Q: What are the starting sequences?

A: The target is the HTH-type transcriptional repressor YvoA from Coriobacteriales, or possibly one domain of it: MCSAKPKYMQVEDFVRNQIKSGLLEPGDRIPTEEELCDRFGFSRMTINKAIGNLASSGLIKRISGKGSFVSGRHVDNLINLNDSFTQGMERIGLKPGAKLLSYEVIQASVCPEKVRKDLILDNGDLVHHFVRLRTGDGTPFAINDTFISSRVVPAIDVSYLNGSLYEYLRSIGCPPGYMDLTISALLPDEMQKELLDAGDAAILCSSHVTYTDDSRMLPFEYTSTYYNGNMYTYRYHS

The starting design is an 81-residue minibinder: SIEEAIEEIEKDIEELLKNEKLSDEQRVKVEQLSQIFGQLEKFYDEVKSEDDEDPIDMEIVAKNLERIEQALEDIRKEIEQ

Predicted structure:
């Protein structure tokens, strides 16, 4: 005989399903621990475990003295749909944004070795290096750290870096083509902790190399994207 | 000042492109720097016209003008050797 689902999971699934169905929207208060105890007939310890698990996974946020609330800061990116940051924000009803934090023209010799190798650069080549804070309705979700080869993109209109990079690249005749993606995990550095409100959360890192969308197949963009792991999940459905 | 740096860079680029000792490789790099400089000028004009000048944007302009100045100076020194 199959065992019944653990009591704390039943509570978690109830809250999760209300969020998925839209009955609970970002910013909404979930039922109190007392209300959940009354609804399920479970101990306060069991209910507390379920709420704690939901909070640690980033689906809800506890506010002392006020209750627990649905987080408006979580994105499920479906790998098999190849979602962009913009598409991820739009899926949860948030306005995608970007804030340029730095831009510099540098020589490839000061780039990380992996960037130089993956973009097939000589040491004296010029590289556009820029960092952007990515947002949903003004809430920080990710940091983009981008290197673009000046061999393929000779100059960048810097003001457009506060918006969609790929829309800009298309507008100047450099549409992105094939992408080679790697996903990894990191401990946050001080900038990531501050900008992403990460605390001791893990950082989900997505790195990719982008090739030109033409017969040349030239690598021209190396971007690493750093997410607060409590706010961003990559999902795969087979 | 940013305005003084812009004027100096314009002059330096013009002088380098006229220099008979400039190699084909160096000319490509000066022309790339000129294109990047033009985009920085455009960005600076947009930033300074806003009611609230963002310190981040002003630092971006200043820092990259310094980098362009240095790159042009390096090319000038290479020619003089």
């Amino acid at each position: 005989m199959c065992s019944a689902k653990p009591k704390y999971m039943q509570v978690e699934d109830f809250v999760r399903n209300q969020i998925k169905s839209g009955l609970l929207e970002p910013g909404d208060r979930i039922p109190t621990e007392e209300e959940l105890c009354d609804r399920f007939g479970f101990s306060r310890m069991t209910i507390n475990k379920a709420i704690g698990n939901l909070a640690s996974s980033g689906l809800i946020k506890r506010i002392s003295g006020k209750g627990s609330f649905v987080s408006g800061r979580h994105v499920d990116n479906l790998i098999n749909l190849n979602d962009s940051f913009t598409q991820g924000m739009e899926r949860i009803g948030l306005k995608p944004g970007a804030k340029l934090l730095s831009y510099e023209v540098i020589q490839a010799s000061v780039c990380p070795e992996k960037v130089r190798k993956d973009l097939i650069l000589d040491n004296g080549d010029l590289v556009h290096h820029f960092v952007r804070l990515r947002t949903g309705d003004g809430t920080p979700f990710a940091i983009n750290d981008t290197f673009i080869s000046s061999r393929v993109v000779p100059a960048i209109d810097v003001s457009y870096l506060n918006g969609s990079l790929y829309e800009y690249l298309r507008s100047i005749g450099c549409p992105p083509g094939y992408m080679d993606l790697t996903i990894s995990a990191l401990l946050p550095d001080e900038m990531q902790k501050e900008l992403l409100d990460a605390g001791d959360a893990a950082i989900l890192c997505s790195s990719h190399v982008t090739y030109t969308d033409d017969s040349r197949m030239l690598p021209f963009e190396y971007t690493s994207t750093y997410y607060n792991g409590n706010m961003y999940t990559y999902r795969y459905h087979s | 000042s940013i305005e003084e740096a812009i004027e100096e860079i314009e002059k330096d680029i013009e002088e380098l492109l006229k220099n008979e000792k400039l190699s084909d490789e160096q000319r490509v790099k000066v022309e790339q720097l000129s294109q990047i400089f033009g985009q920085l000028e455009k960005f600076y004009d947009e930033v300074k016209s806003e009611d609230d000048e963002d310190p981040i944007d002003m630092e971006i302009v200043a820092k990259n003008l310094e980098r362009i100045e240095q790159a042009l100076e390096d090319i000038r020194k290479e020619i003089e050797q």

Q: Where do they meet?

A: The site on the target includes strand residues K99 to Q107, L126 and H128, loop residues such as G124 and P154 to D157, and helical V158 and S159. The binder's helix 2 runs from target L126 across to S159, while helix 3 follows the strand around Y103. Everything said about binding rests on a computed assessment of the interface, and the structures too are predicted rather than measured. Each step makes one replacement in the baseline, the best binder so far.

Q: What does I56F do in helix 3?

A: Predicted affinity stays about level, so the baseline keeps I56. Isoleucine rests against target L101, and the larger phenylalanine reaches L100 as well. Other contacts shift both ways: binder K29 gains a hydrogen bond to the target's G124 backbone, for instance, while binder D54 loses its salt bridge to K99. The gains and losses may cancel.

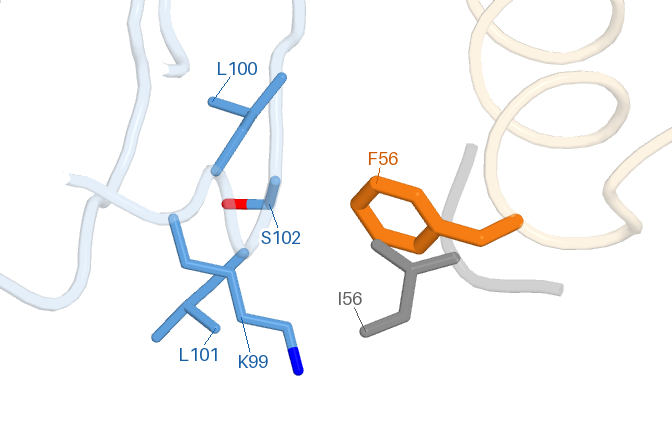
I56F beside target K99, L100, L101 and S102, with the old side chain in gray, the new one in orange and the target's residues in blue. These views use one predicted model apiece and draw its polar contacts as dashes; only those that persist from model to model count as bonds in the text.

Q: And E46L, in helix 2?

A: The modelled interaction is essentially unchanged, and E46 stays. Glutamate hydrogen bonds to target S159 but sits near the like charge of D157. Leucine only grazes S159, removing both the bond and the repulsion, which may be an even trade.

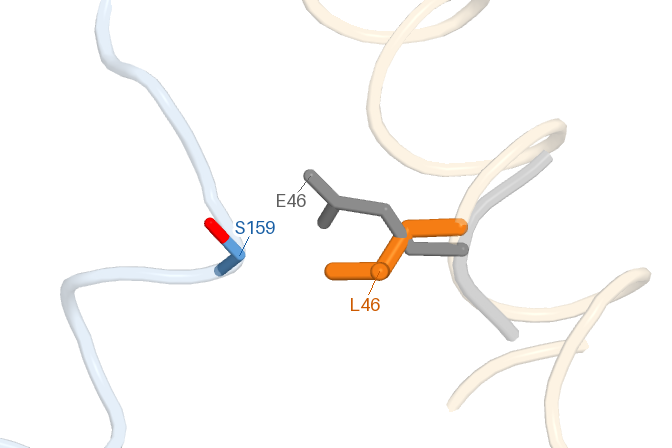
E46L next to target S159.

Q: How does N64V fare in helix 3?

A: It is expected to hurt badly and is dropped. Asparagine lies against target Y103 and E104 and hydrogen bonds to the backbone of Y103 and V105. Valine retains only the contact with Y103. An exposed strand backbone offers polar groups that an amide can pair with and a hydrocarbon cannot, which probably explains the loss. A new bond from binder R67 to the V105 backbone does not make up for it.

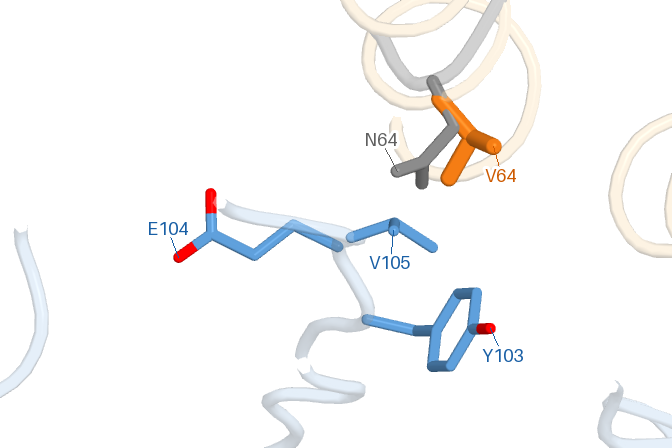
N64V with target Y103, E104 and V105.

Q: What about K29H, in helix 2?

A: Predicted affinity decreases, so K29 remains. Lysine's long chain lies along target L126, whereas histidine merely brushes G124. Binder I36 also loses touch with target A155. The shorter, stiffer side chain seems less able to cover the leucine.

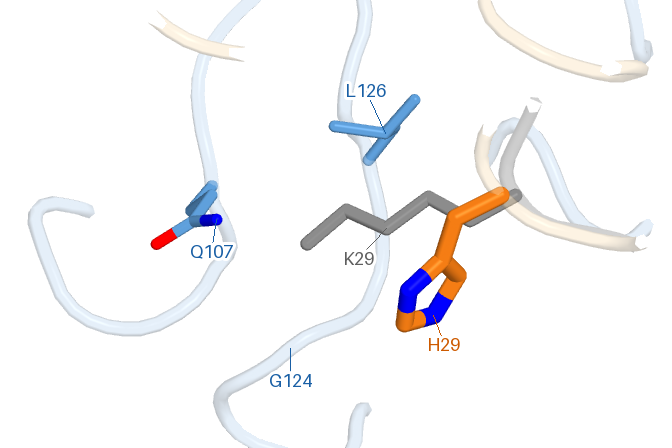
K29H near target Q107, G124 and L126.

Q: What happens with K42R, also in helix 2?

A: The modelled interaction gets weaker, and the baseline keeps lysine. K42 sits against target D157 and forms a salt bridge with it, while arginine hardly reaches that residue. Both are positive, so the pairing appears to depend on the size and geometry of the charged group too.

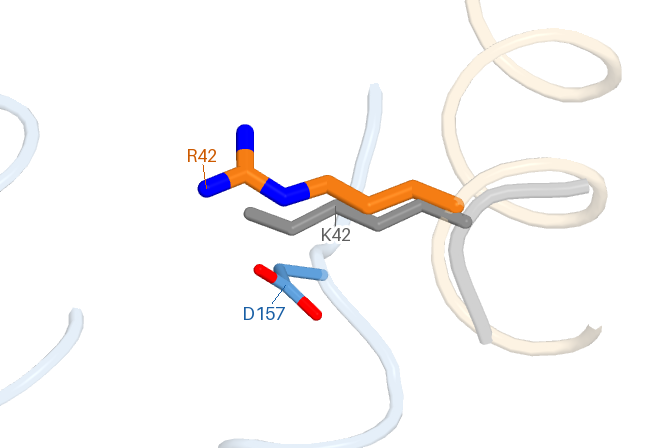
K42R beside target D157.

Q: And F43I, one position along?

A: Predicted affinity decreases sharply, and F43 is retained. Phenylalanine covers target V158 and S159. With isoleucine, the binder has no reliable predicted placement, so there are no new contacts to interpret. Being hydrophobic is apparently not enough here; the ring's reach and flat face may be what matters.

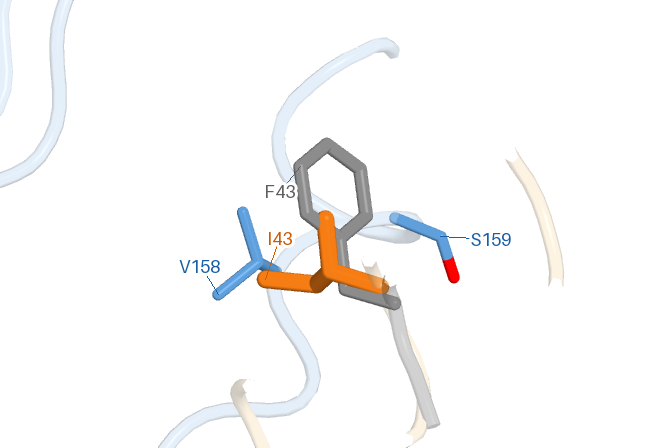
F43I with target V158 and S159, the variant overlaid on the earlier design's pose.

Q: What comes of I60R in helix 3?

A: The modelled interaction gets much weaker, so I60 stays. Isoleucine nestles against target L100, S102 and Y103, and the arginine variant cannot be placed on the target with confidence. A long, charged side chain plausibly fits poorly on this largely nonpolar patch.

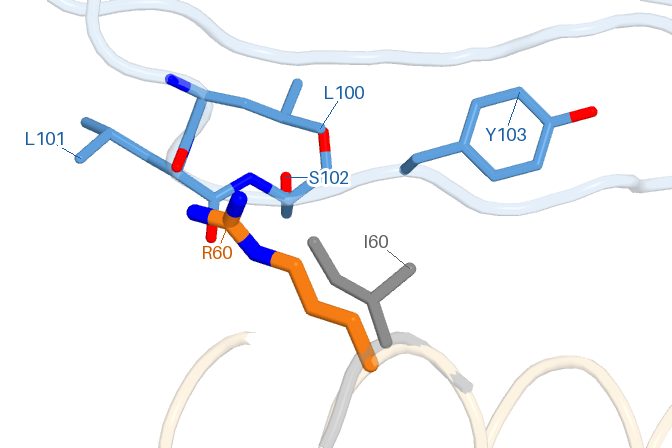
I60R with target L100, L101, S102 and Y103, the variant overlaid on the earlier design's pose.

Q: How about R67Q, further along that helix?

A: It is expected to hurt and is not kept. Arginine lies against target E104 and forms a salt bridge with it. Glutamine offers only a hydrogen bond there, and binder N64 loses its contact with E104, although binder D57 gains a salt bridge to target K99. Glutamine likely gives up charge pairing and contact area without supplying enough in return.

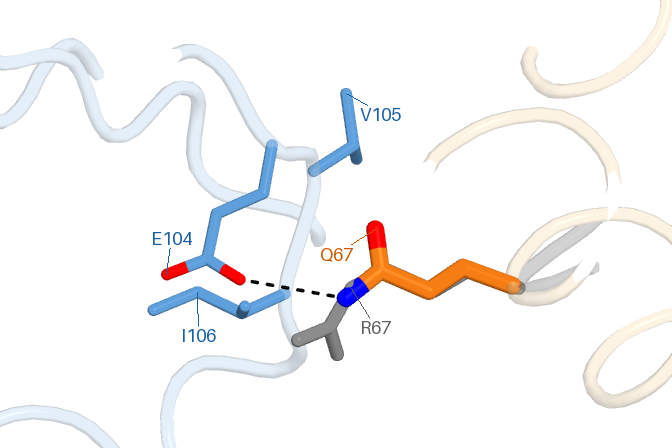
R67Q near target E104, V105 and I106.

Q: What does A71V do in helix 3?

A: Predicted affinity increases, and V71 joins the baseline. Alanine has no consistent contact with the target, and valine makes just a glancing one with Q107. Meanwhile, binder K29 gains hydrogen bonds to target Q107 and the G124 backbone. The added bulk may help settle this end of the interface, making the benefit partly indirect.

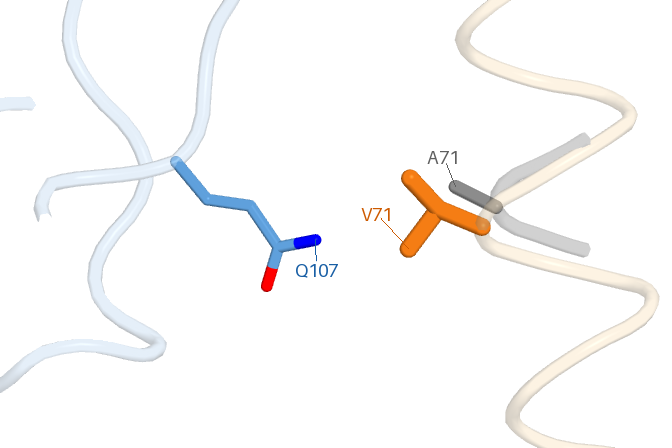
A71V beside target Q107.

Q: And E10K, in helix 1?

A: There is no appreciable change in predicted affinity, so E10 remains. Neither glutamate nor lysine makes lasting contact with the target, which is probably why reversing the charge matters so little.

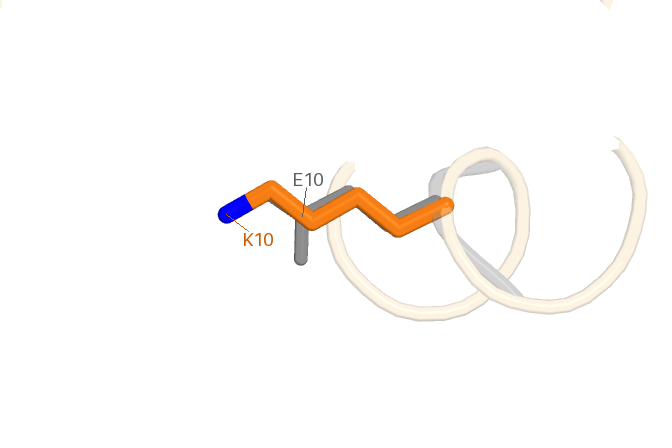
E10K, with no target residue close enough to be drawn.

Q: Back in helix 2, what about E46H?

A: It is expected neither to help nor to hurt, and the baseline is unchanged. In this baseline, glutamate's notable feature is its proximity to the negative target D157. Histidine removes that like-charge pairing and leans on S159, and binder Q39 picks up target A155. These contacts look favorable, and they do not explain the lack of gain.

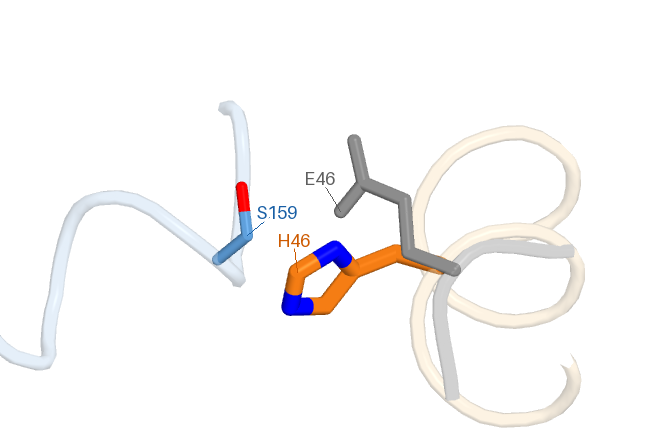
E46H next to target S159.

Q: How does Q35A fare in the same helix?

A: The modelled interaction holds about steady, and Q35 stays. Glutamine only skims target P154 and A155, and alanine still skims A155. Close contact with A155 passes from binder I36 to Q39. Position 35 seems peripheral, with little to lose by shortening it.

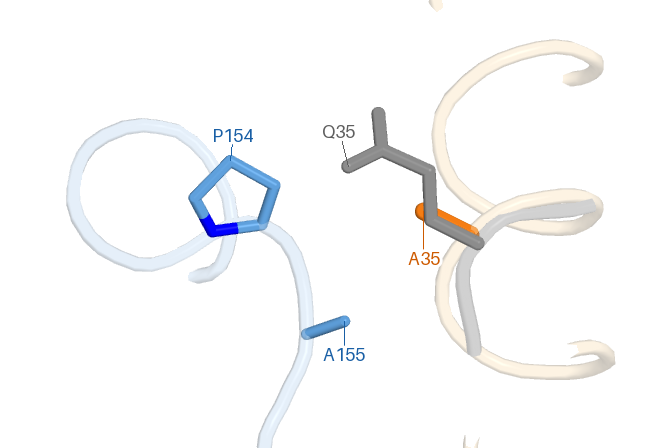
Q35A near target P154 and A155.

Q: What happens with R67F in helix 3?

A: The modelled interaction gets stronger, and F67 is carried forward alongside V71. Arginine's salt bridge to target E104 goes, but phenylalanine lies across V105, I106, Q107 and L126. Binder Q39 also gains contact with target A155. A broad aromatic face on this mostly nonpolar surface appears to be worth more than the charge pair. That fits R67Q too, which surrenders the bridge without gaining such coverage.

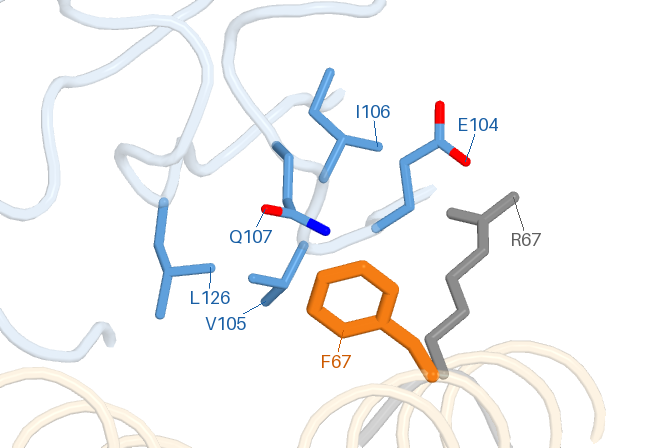
R67F with target E104, V105, I106, Q107 and L126.

Q: And I36K, in helix 2?

A: Predicted affinity decreases steeply, so the baseline keeps I36. Isoleucine sits among target V105, H128 and A155, while the lysine variant yields no dependable model of the complex. The likely cost is burying a positive charge with no acidic partner among those neighbors.

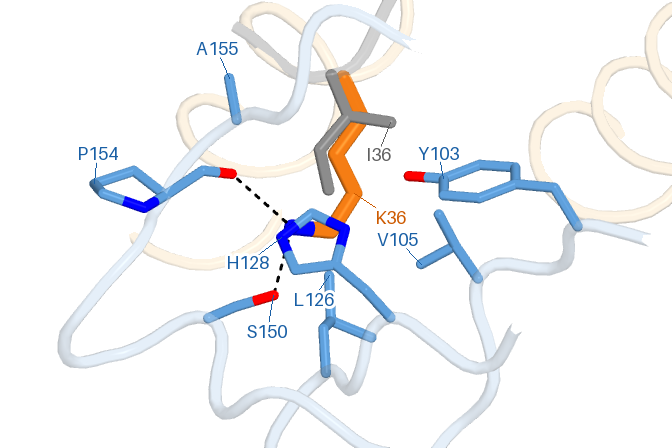
I36K amid target Y103, V105, L126, H128, S150, P154 and A155.

Q: What about I36Q at the same position?

A: Predicted affinity is about the same, and I36 remains. Glutamine gives up isoleucine's contact with target V105 but keeps H128 and A155, and it hydrogen bonds to Y103 and the I156 backbone. Nearby, binder Q32 gains a bond to the target's S150 backbone, while binder K63 loses contact with E104. Set beside lysine, this suggests the pocket tolerates a neutral polar group that finds hydrogen-bond partners.

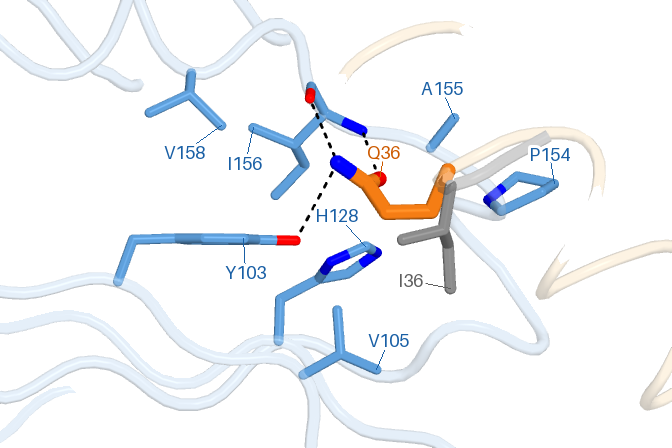
I36Q amid target Y103, V105, H128, P154, A155, I156 and V158.

Q: How does N64H do in helix 3?

A: It is expected to hurt severely and is set aside. Asparagine bonds to the target backbone at Y103 and V105, whereas histidine leaves the binder's position uncertain. Histidine can form hydrogen bonds, but its ring is bulkier and presents them differently. Together with N64V, this points to a need for both polarity and a precise fit.

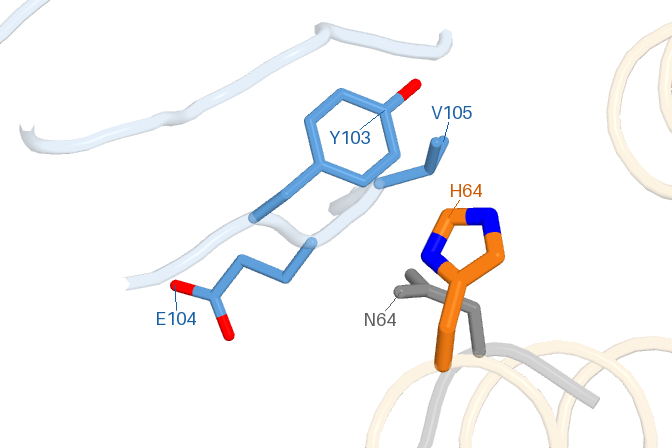
N64H with target Y103, E104 and V105.

Q: And E46Q, in helix 2?

A: The modelled interaction scarcely changes, so E46 stays. Glutamate here hydrogen bonds to target S159 and lies near D157. Glutamine removes the like charge but makes only faint contact with S159. With leucine and histidine also making little difference, this position seems permissive.

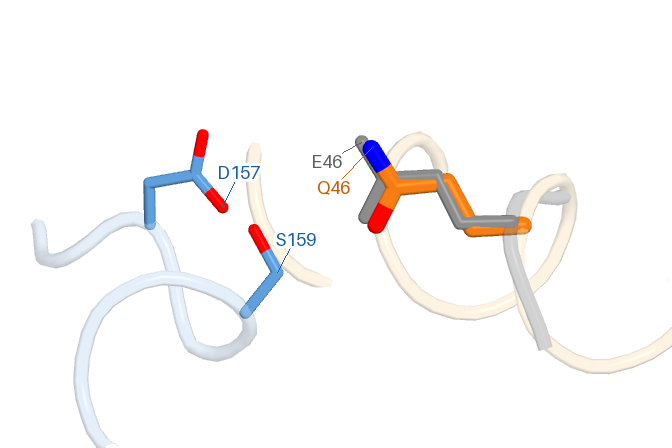
E46Q near target D157 and S159.

Q: Which design comes out best overall?

A: The one carrying R67F/A71V, which has a confidently modelled interface and higher predicted affinity than the start: SIEEAIEEIEKDIEELLKNEKLSDEQRVKVEQLSQIFGQLEKFYDEVKSEDDEDPIDMEIVAKNLEFIEQVLEDIRKEIEQ

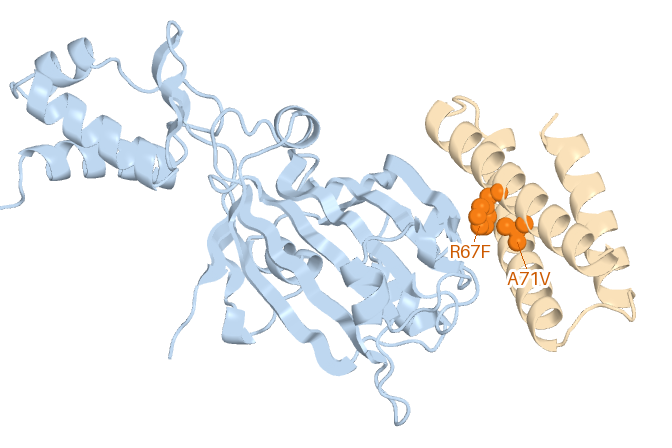
The whole final complex, with the target in pale blue, the binder in pale orange and the side chains that differ from the start as orange spheres.

Q: So what does this target want from a binder?

A: On helix 3, the predictions favor a compact hydrophobic residue at 60 against target L100, S102 and Y103, and asparagine at 64 to bond with the strand backbone. They favor an aromatic ring at 67 over target V105 to Q107 and L126, and valine over alanine at 71. Target E104 still has a salt-bridge partner in binder K63.

On helix 2, they favor phenylalanine at 43 over target V158 and S159. Position 36 takes isoleucine or a hydrogen-bonding glutamine. Lysine suits 29, where it reaches target Q107, G124 and L126, and 42, where it pairs with D157. Binder positions 10, 35, 46 and 56 tolerate the replacements tried, without a predicted gain.

The largest predicted losses come from a positive charge at 36 or 60, isoleucine in place of the ring at 43, and valine or histidine at 64. Histidine at 29, arginine at 42 and glutamine at 67 are also worth avoiding, though their predicted cost is smaller.